Substitutions in a minibinder against a RelE family toxin

The target is a type II toxin-antitoxin system RelE family toxin from Sphingobacteriaceae.

Target sequence: MNFEIEISEAFRKAAKSLAKKHPSFKKDLTEFLEILAEKPTSGTPLGGGLYKVRMSISSKGKGKSGGARVIICVIFKHGKILLADIYDKSDFDTVDEKRIIKNLRSEGFDI

Starting binder sequence: GLPPRIRRLLEAIRRESEMAYQILMRELEELEREGKFDLDTGRFRGFEGVKIRTQEDLERWLEEMLELIKRQKKESIERVVRELDE

Predicted complex (target, then binder):
Amino acid sequence: MNFEIEISEAFRKAAKSLAKKHPSFKKDLTEFLEILAEKPTSGTPLGGGLYKVRMSISSKGKGKSGGARVIICVIFKHGKILLADIYDKSDFDTVDEKRIIKNLRSEGFDI
Amino acid sequence: GLPPRIRRLLEAIRRESEMAYQILMRELEELEREGKFDLDTGRFRGFEGVKIRTQEDLERWLEEMLELIKRQKKESIERVVRELDE
């Protein structure tokens, strides 16, 4: 049996940018991943095996809209959680799941 | 039903990872459908090369699985956060 969290290049780039912008980001991501590992399917299903999950960004302060959203794919067959994308909620209101799946396939993920 | 210790180990695995728990249960249910495992007693049967023959064998295997899941979770999370520095 295997358990793994993997990231796409899209997630890596976006997460690095958020980490530079928000001092708490790495700590918030660590705490988020611990919760995600317990139950990855508690987010909002987007279709195509994707879920949208909320993540706090503590250094944004109270009253800031939503923190971040993380787009994940749960691949039960391989015991894998793929972190497909992340964005600040204040920057985006909608998700194009077809584009995300297309991008993951172009990166070589078998989804 | 399942012996109490086996049930508690499965519950501990579930608390660590719902995904890992679902994969494990699906595998055990498939073995039961094949006549190779009895979910009521936790016994393997009817095929060669099986290292798990007794309830104690299954308990040991589940304990090893629980520790493996804990380690893999920790290692994955640390790696993801570390990759942000690269």

All structures here are predicted, and every outcome comes from scoring their interfaces rather than from measurement.

What does Gln72→Met + Ile77→Met + Val81→Asp do in the binder's third helix? Predicted binding is far weaker than for the starting design. The original residues meet target Asn2 and Phe3, Thr30, Leu33 and Glu34, and Lys26, respectively. The candidate cannot be placed reliably, so there are no new contacts to show which substitution is responsible.

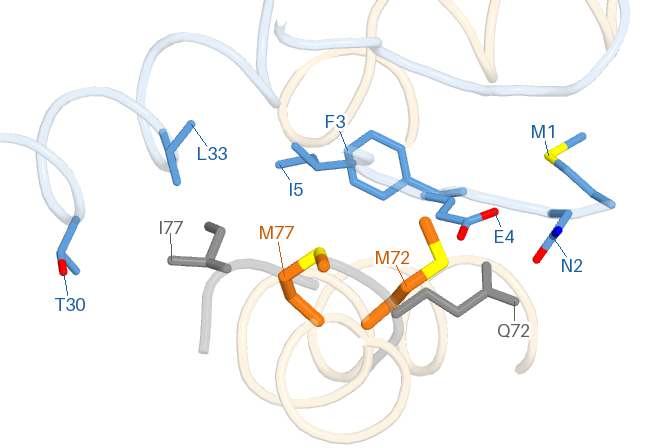
Ile77→Met and Gln72→Met are overlaid on the earlier pose near target Asn2, Phe3, Thr30 and Leu33, with old side chains gray, new ones orange and target residues blue. The close-ups each come from a single predicted structure, whose polar contacts are dashed; the text counts only contacts that most of the models share.

How does Met65→Gln + Gln72→Met + Val81→Leu fare in the same helix? Predicted affinity rises, and this becomes the running best. Binder Val81 touches only target Lys26, whereas leucine also reaches Leu29 and Thr30. Binder Met72 gives up glutamine's hydrogen bonds but still lies against target Asn2 and Phe3, and Gln65 stays on target Met1. Broader nonpolar packing may explain the gain, though no substitution is isolated.

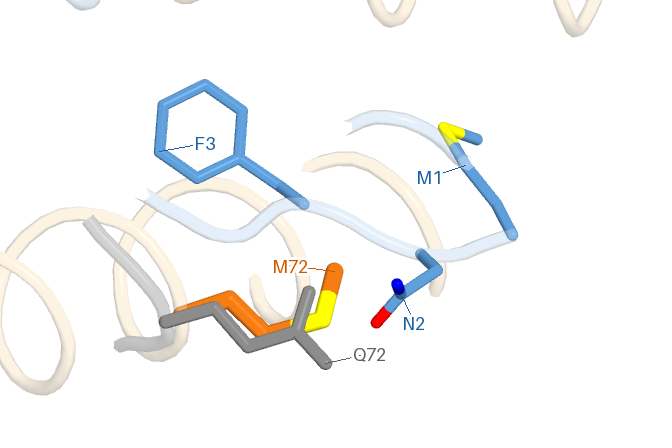
Gln72→Met is shown beside target Met1, Asn2 and Phe3.

What follows from Leu24→Tyr + Lys73→Tyr, in the second and third helices? The pair is predicted to be deleterious. Position 24 moves from target Met1 to Phe3, while position 73 keeps target Phe3 and Ala37 and adds Glu4 and Ile5. Binder Ser17 and Met19 both lose Phe3, suggesting that the large rings displace useful packing.

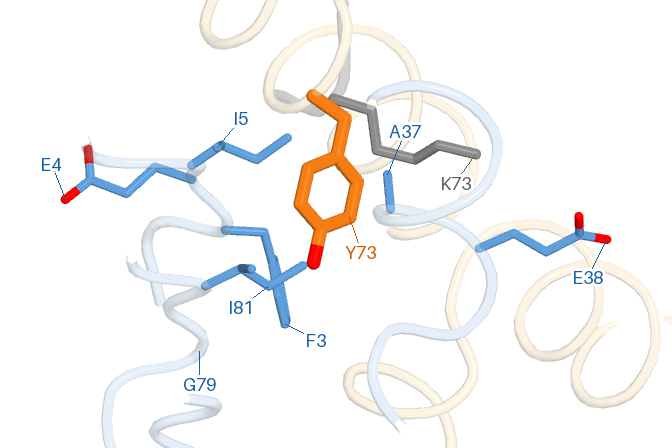
Lys73→Tyr appears with target Phe3, Glu4, Ile5 and Ala37.

How does Glu18→Met + Lys73→Ile + Leu81→Lys compare with the running best? The modelled interaction gets much weaker. Binder Lys81 forms a salt bridge with target Glu34, but the pose shifts. Position 18 loses its backbone hydrogen bond to target Glu38, position 73 loses target Ala37, and binder Met19 leaves target Phe3 and Phe76. A new charge pair apparently cannot repay those losses.

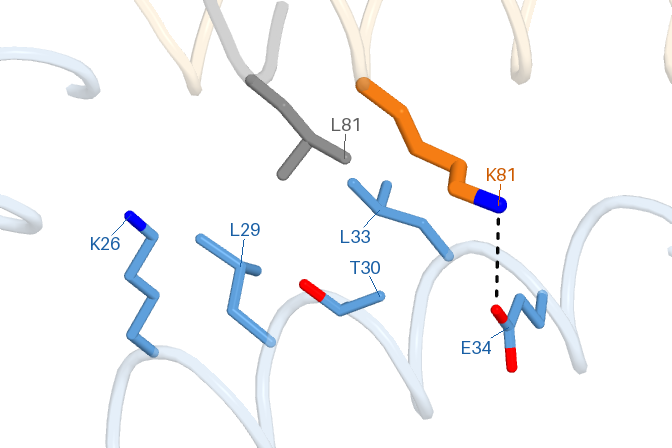
Leu81→Lys is drawn with target Lys26, Leu29, Thr30, Leu33 and Glu34.

What is the effect of Val50→Ser + Gln55→Glu + Gln65→Met? Predicted affinity falls sharply, and no dependable pose emerges. Of the replaced residues, only Gln65 steadily touches the target, at Met1, and methionine merely restores the starting residue there. The changes at loop position 50 and helical position 55 may therefore disturb the binder's own fold.

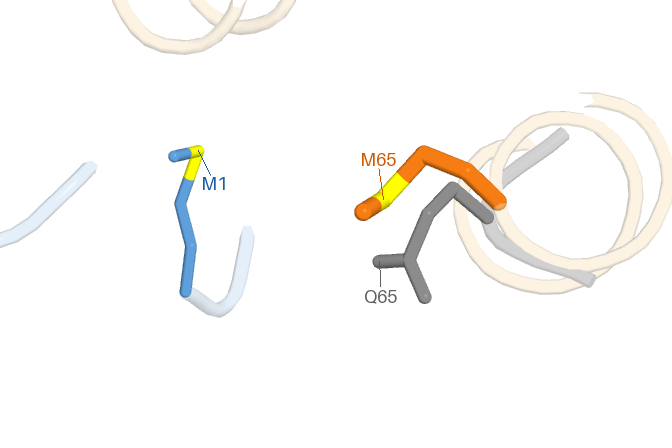
Gln65→Met is shown near target Met1.

What happens with Ser17→Met + Glu83→Asp? The candidate is far inferior by the score. In the running best, loop residue Ser17 rests on target Phe3, and the backbone of binder Glu83 hydrogen-bonds to target Arg12. Extra bulk in the loop or a shorter, less helix-friendly acid could be at fault, but the new placement is too uncertain to tell.

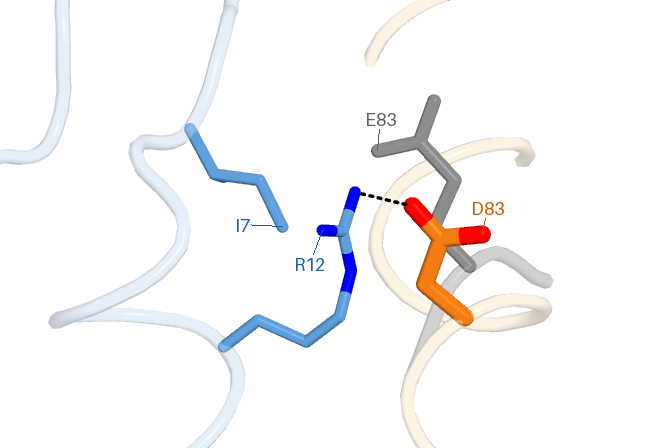
Glu83→Asp appears beside target Ile7 and Arg12.

Where does Ser17→Asn + Leu81→Arg leave the design? Predicted binding is much weaker. Binder Asn17 retains target Phe3. Arginine hydrogen-bonds to target Thr30 and the Lys26 backbone but lacks leucine's packing against Lys26 and Leu29, and binder Arg79 loses its salt bridge to target Glu4. The added hydrogen bonds seem a poor exchange.

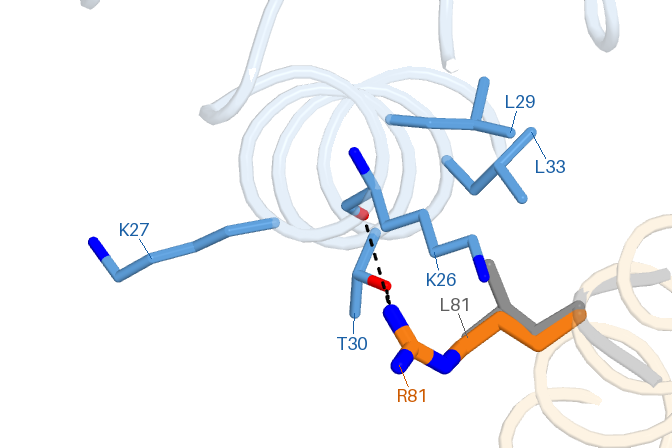
Leu81→Arg is drawn among target Lys26, Leu29 and Thr30.

Does Arg15→Lys + Ala20→Gly, in the first and second helices, make a difference? Predicted affinity falls. Before and after, these positions only graze target Glu38 and Met1, respectively. Elsewhere, binder Ser17 loses target Phe3 and binder Leu81 loses target Leu29. The effect looks indirect, perhaps because glycine loosens the second helix.

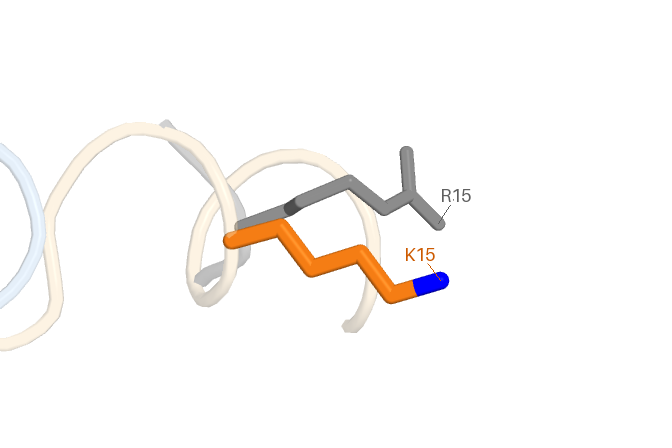
Arg15→Lys is shown with no target residue near enough to draw.

What comes of Ser17→His + Ala20→Leu + Met72→Tyr? The combination is predicted to be strongly deleterious. Each larger side chain finds target partners: histidine meets Leu36 and Ala37, leucine meets Phe3, Val74 and Ile81, and tyrosine meets Phe3 and Ile5. However, the binder shifts, possibly to fit the bulk. Its Glu18 loses the backbone bond to target Glu38, and its Met19 leaves target Phe3 and Phe76.

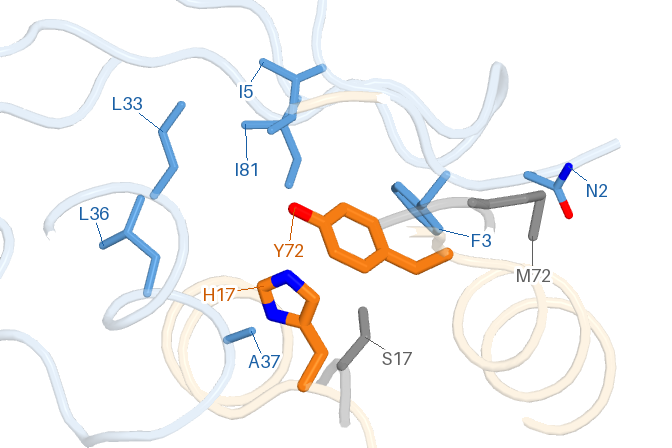
Met72→Tyr and Ser17→His appear with target Phe3, Ile5, Leu36 and Ala37.

How does the design respond to Glu16→Phe + Ile23→Leu? The modelled interaction gets far weaker. Position 16 remains at the fringe of target Ala37 and Glu38, while position 23 keeps target Phe76 and adds Lys77. Binder Glu18 loses target Lys39, but such small contact changes do not explain so large a drop.

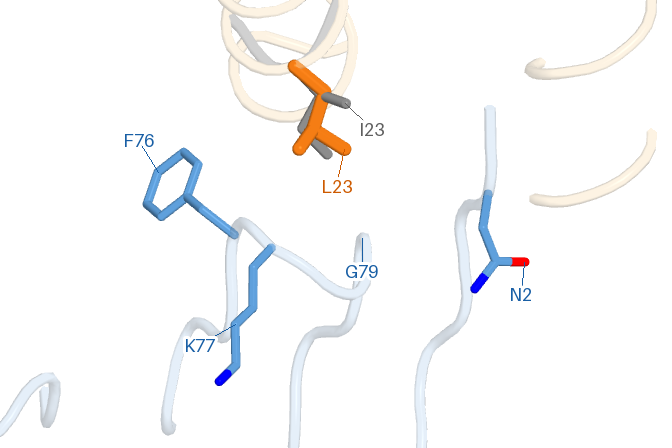
Ile23→Leu is shown beside target Phe76, Lys77 and Gly79.

What does Glu18→Tyr + Ile77→Leu + Val80→Tyr bring? Predicted affinity falls steeply, with no trustworthy placement. In the running best, Glu18 meets target Glu38 and Lys39, Ile77 meets target Leu33 and Glu34, and Val80 nestles among target Ile5, Ile7 and Leu33. Tyrosine may be too large for that last nonpolar patch, although the other substitutions could contribute.

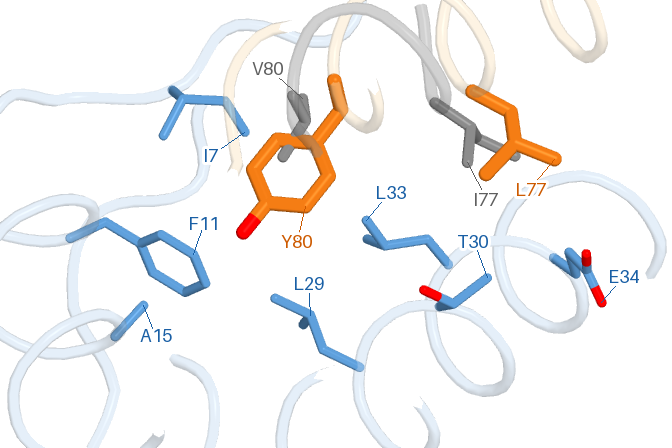
Val80→Tyr and Ile77→Leu are drawn with target Ile7, Phe11, Leu33 and Glu34.

How does Glu18→Thr + Met19→Tyr + Met72→Glu rank? It is far inferior by the score. Binder Thr18 preserves the backbone bond to target Glu38, and Tyr19 still reaches target Phe3, Phe76 and Ile81. Binder Glu72 hydrogen-bonds to the target Phe3 backbone but loses methionine's packing, while binder Leu24 and Gln65 leave target Met1. Poorer coverage of the target's N-terminus is a plausible cause.

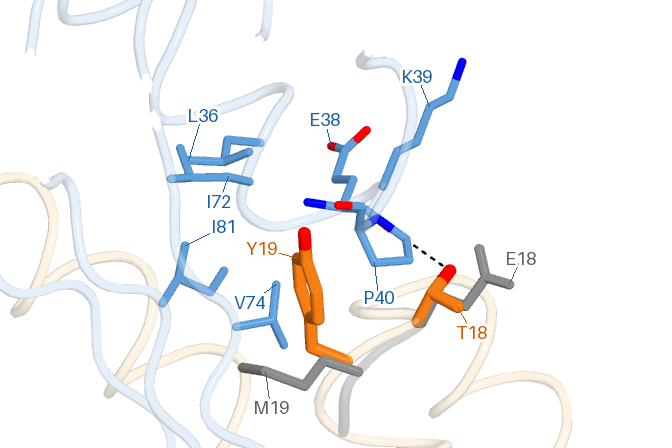
Met19→Tyr and Glu18→Thr appear near target Glu38, Pro40, Val74 and Ile81.

What is the result of Arg15→His + Ile77→Val? Predicted binding is weaker. Position 15 still only brushes target Glu38. Valine, a carbon smaller than isoleucine, keeps target Leu33 but no longer reaches Glu34, and binder Ser17 loses target Phe3. These losses may outweigh new packing by binder Leu81 and Leu84.

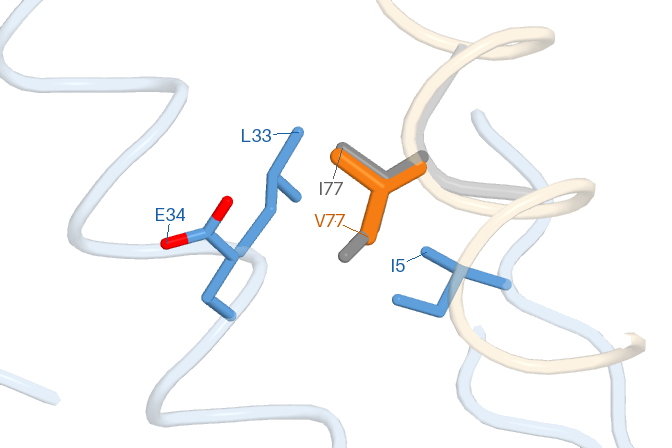
Ile77→Val is shown with target Ile5, Leu33 and Glu34.

What do the loop substitutions Ser17→Asp + Phe37→Ile do? The modelled interaction gets stronger, and both join the running best. Position 17 moves from target Phe3 to Glu38, despite the like charges, while position 37 has no lasting target contact either way. Binder Glu18, Met19 and Ile23 gain target Phe76, Pro40 and Phe3, respectively, as some other contacts lapse. The second helix may settle more favorably, but neither substitution can be credited alone.

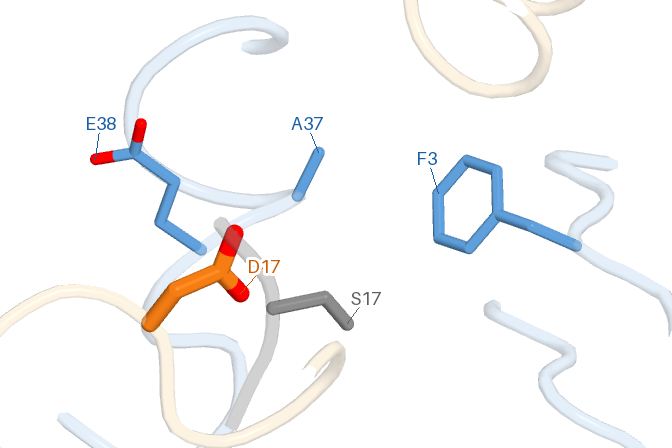
Ser17→Asp is drawn beside target Phe3, Ala37 and Glu38.

How does Asp40→Ser + Thr41→Glu + Arg53→Lys fare? It is predicted to be highly deleterious, leaving the binder's placement unresolved. None of these loop positions steadily contacts the target in the running best, so the contacts offer no explanation.

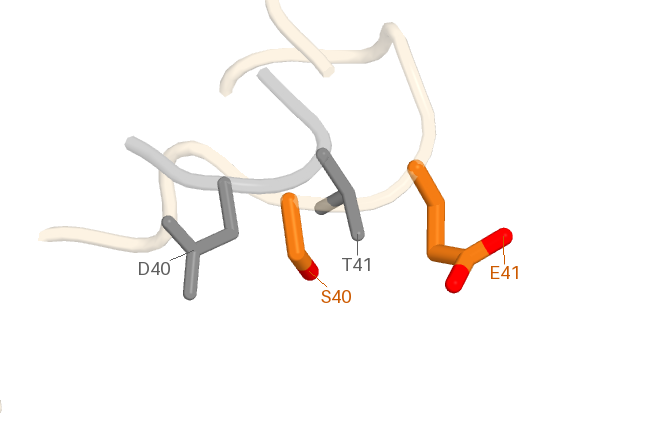
Asp40→Ser and Thr41→Glu are overlaid on the earlier pose, with no target residue close enough to draw.

And Thr41→Glu + Arg53→Lys, with binder Asp40 left in place? Predicted binding is again far weaker than for the running best, with no reliable pose. This pair is thus sufficient for the loss, perhaps by altering loops that position the helices.

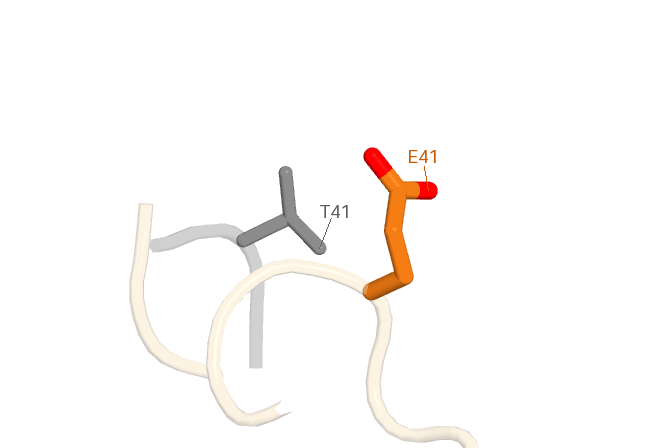
Thr41→Glu is overlaid on the earlier pose, with no target residue in drawing range.

What about Asp40→Ser + Val50→Ser + Glu78→Arg? Predicted affinity falls greatly, and the complex has no convincing arrangement. Neither the two loop residues nor third-helix Glu78 steadily touches the target beforehand. Both candidates containing Val50→Ser fare badly, which suggests, without proving, a structural role for that valine.

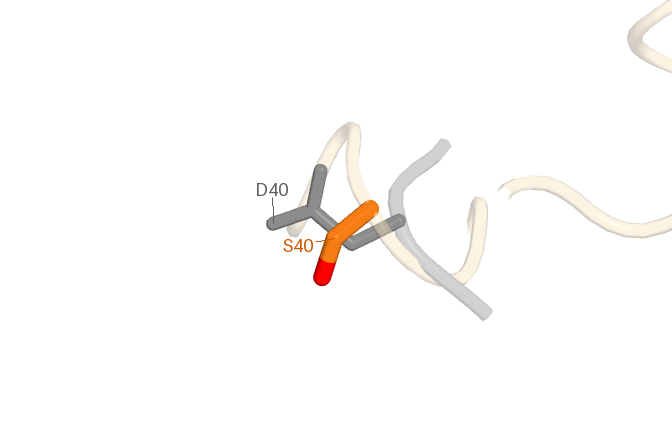
Asp40→Ser appears with no target residue close enough to include.

How does Asp17→Ala + Leu68→Ala compare? It is inferior by the score, so the running best stands. Position 17 returns from target Glu38 to Phe3, and binder Glu18, Met19 and Ile23 lose their recently gained contacts. In the third helix, alanine also gives up Leu68's packing against target Met1. Either substitution could account for the decline.

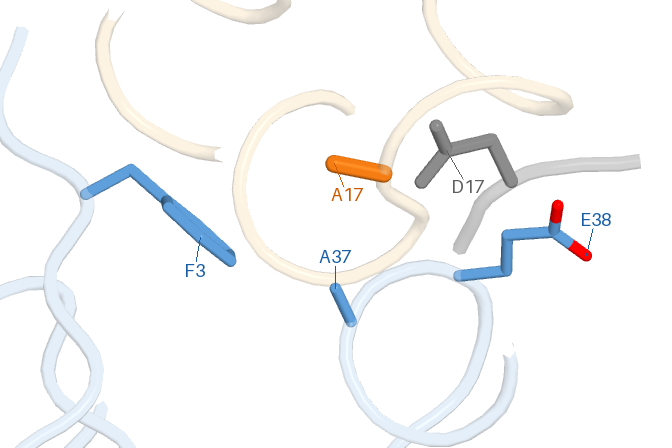
Asp17→Ala is shown with target Phe3, Ala37 and Glu38.

The overall best carries Ser17→Asp + Phe37→Ile + Met65→Gln + Gln72→Met + Val81→Leu. Its interface is modelled with confidence, and its predicted binding is far stronger than the starting design's.

Final binder sequence: GLPPRIRRLLEAIRREDEMAYQILMRELEELEREGKIDLDTGRFRGFEGVKIRTQEDLERWLEEQLELIKRMKKESIERVLRELDE

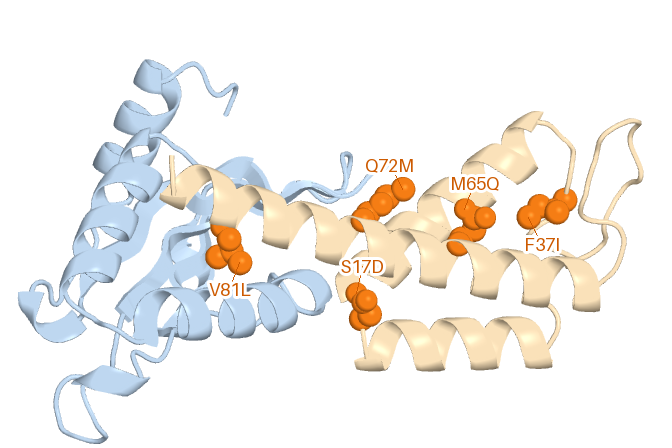
The whole final complex shows the target in pale blue and the binder in pale orange, with side chains that differ from the start as orange spheres.

The predictions favor a binder that lays medium-sized nonpolar side chains along two helices. Binder Met19 fits among target Phe3, Pro40, Phe76 and Ile81, while binder Ile23, Leu68, Ile69 and Met72 cover the target's N-terminus. Binder Ile77, Val80, Leu81 and Leu84 continue the strip over target Ile5, Ile7, Ala15, Leu29 and Leu33. Polar contacts complete the interface: the binder backbone at 18 and 19 bonds to target Glu38, and binder Glu83 and Asp85 pair with target Arg12 and Lys26. Aspartate at 17 is favored together with isoleucine at 37.

The predictions disfavor candidates with a charge at binder position 81, a replacement for Ile77, or tyrosine at 19, 72, 73 or 80, though these substitutions always come with others. They also favor keeping binder Thr41, Val50 and Arg53, since changes away from the interface can undo the modelled complex.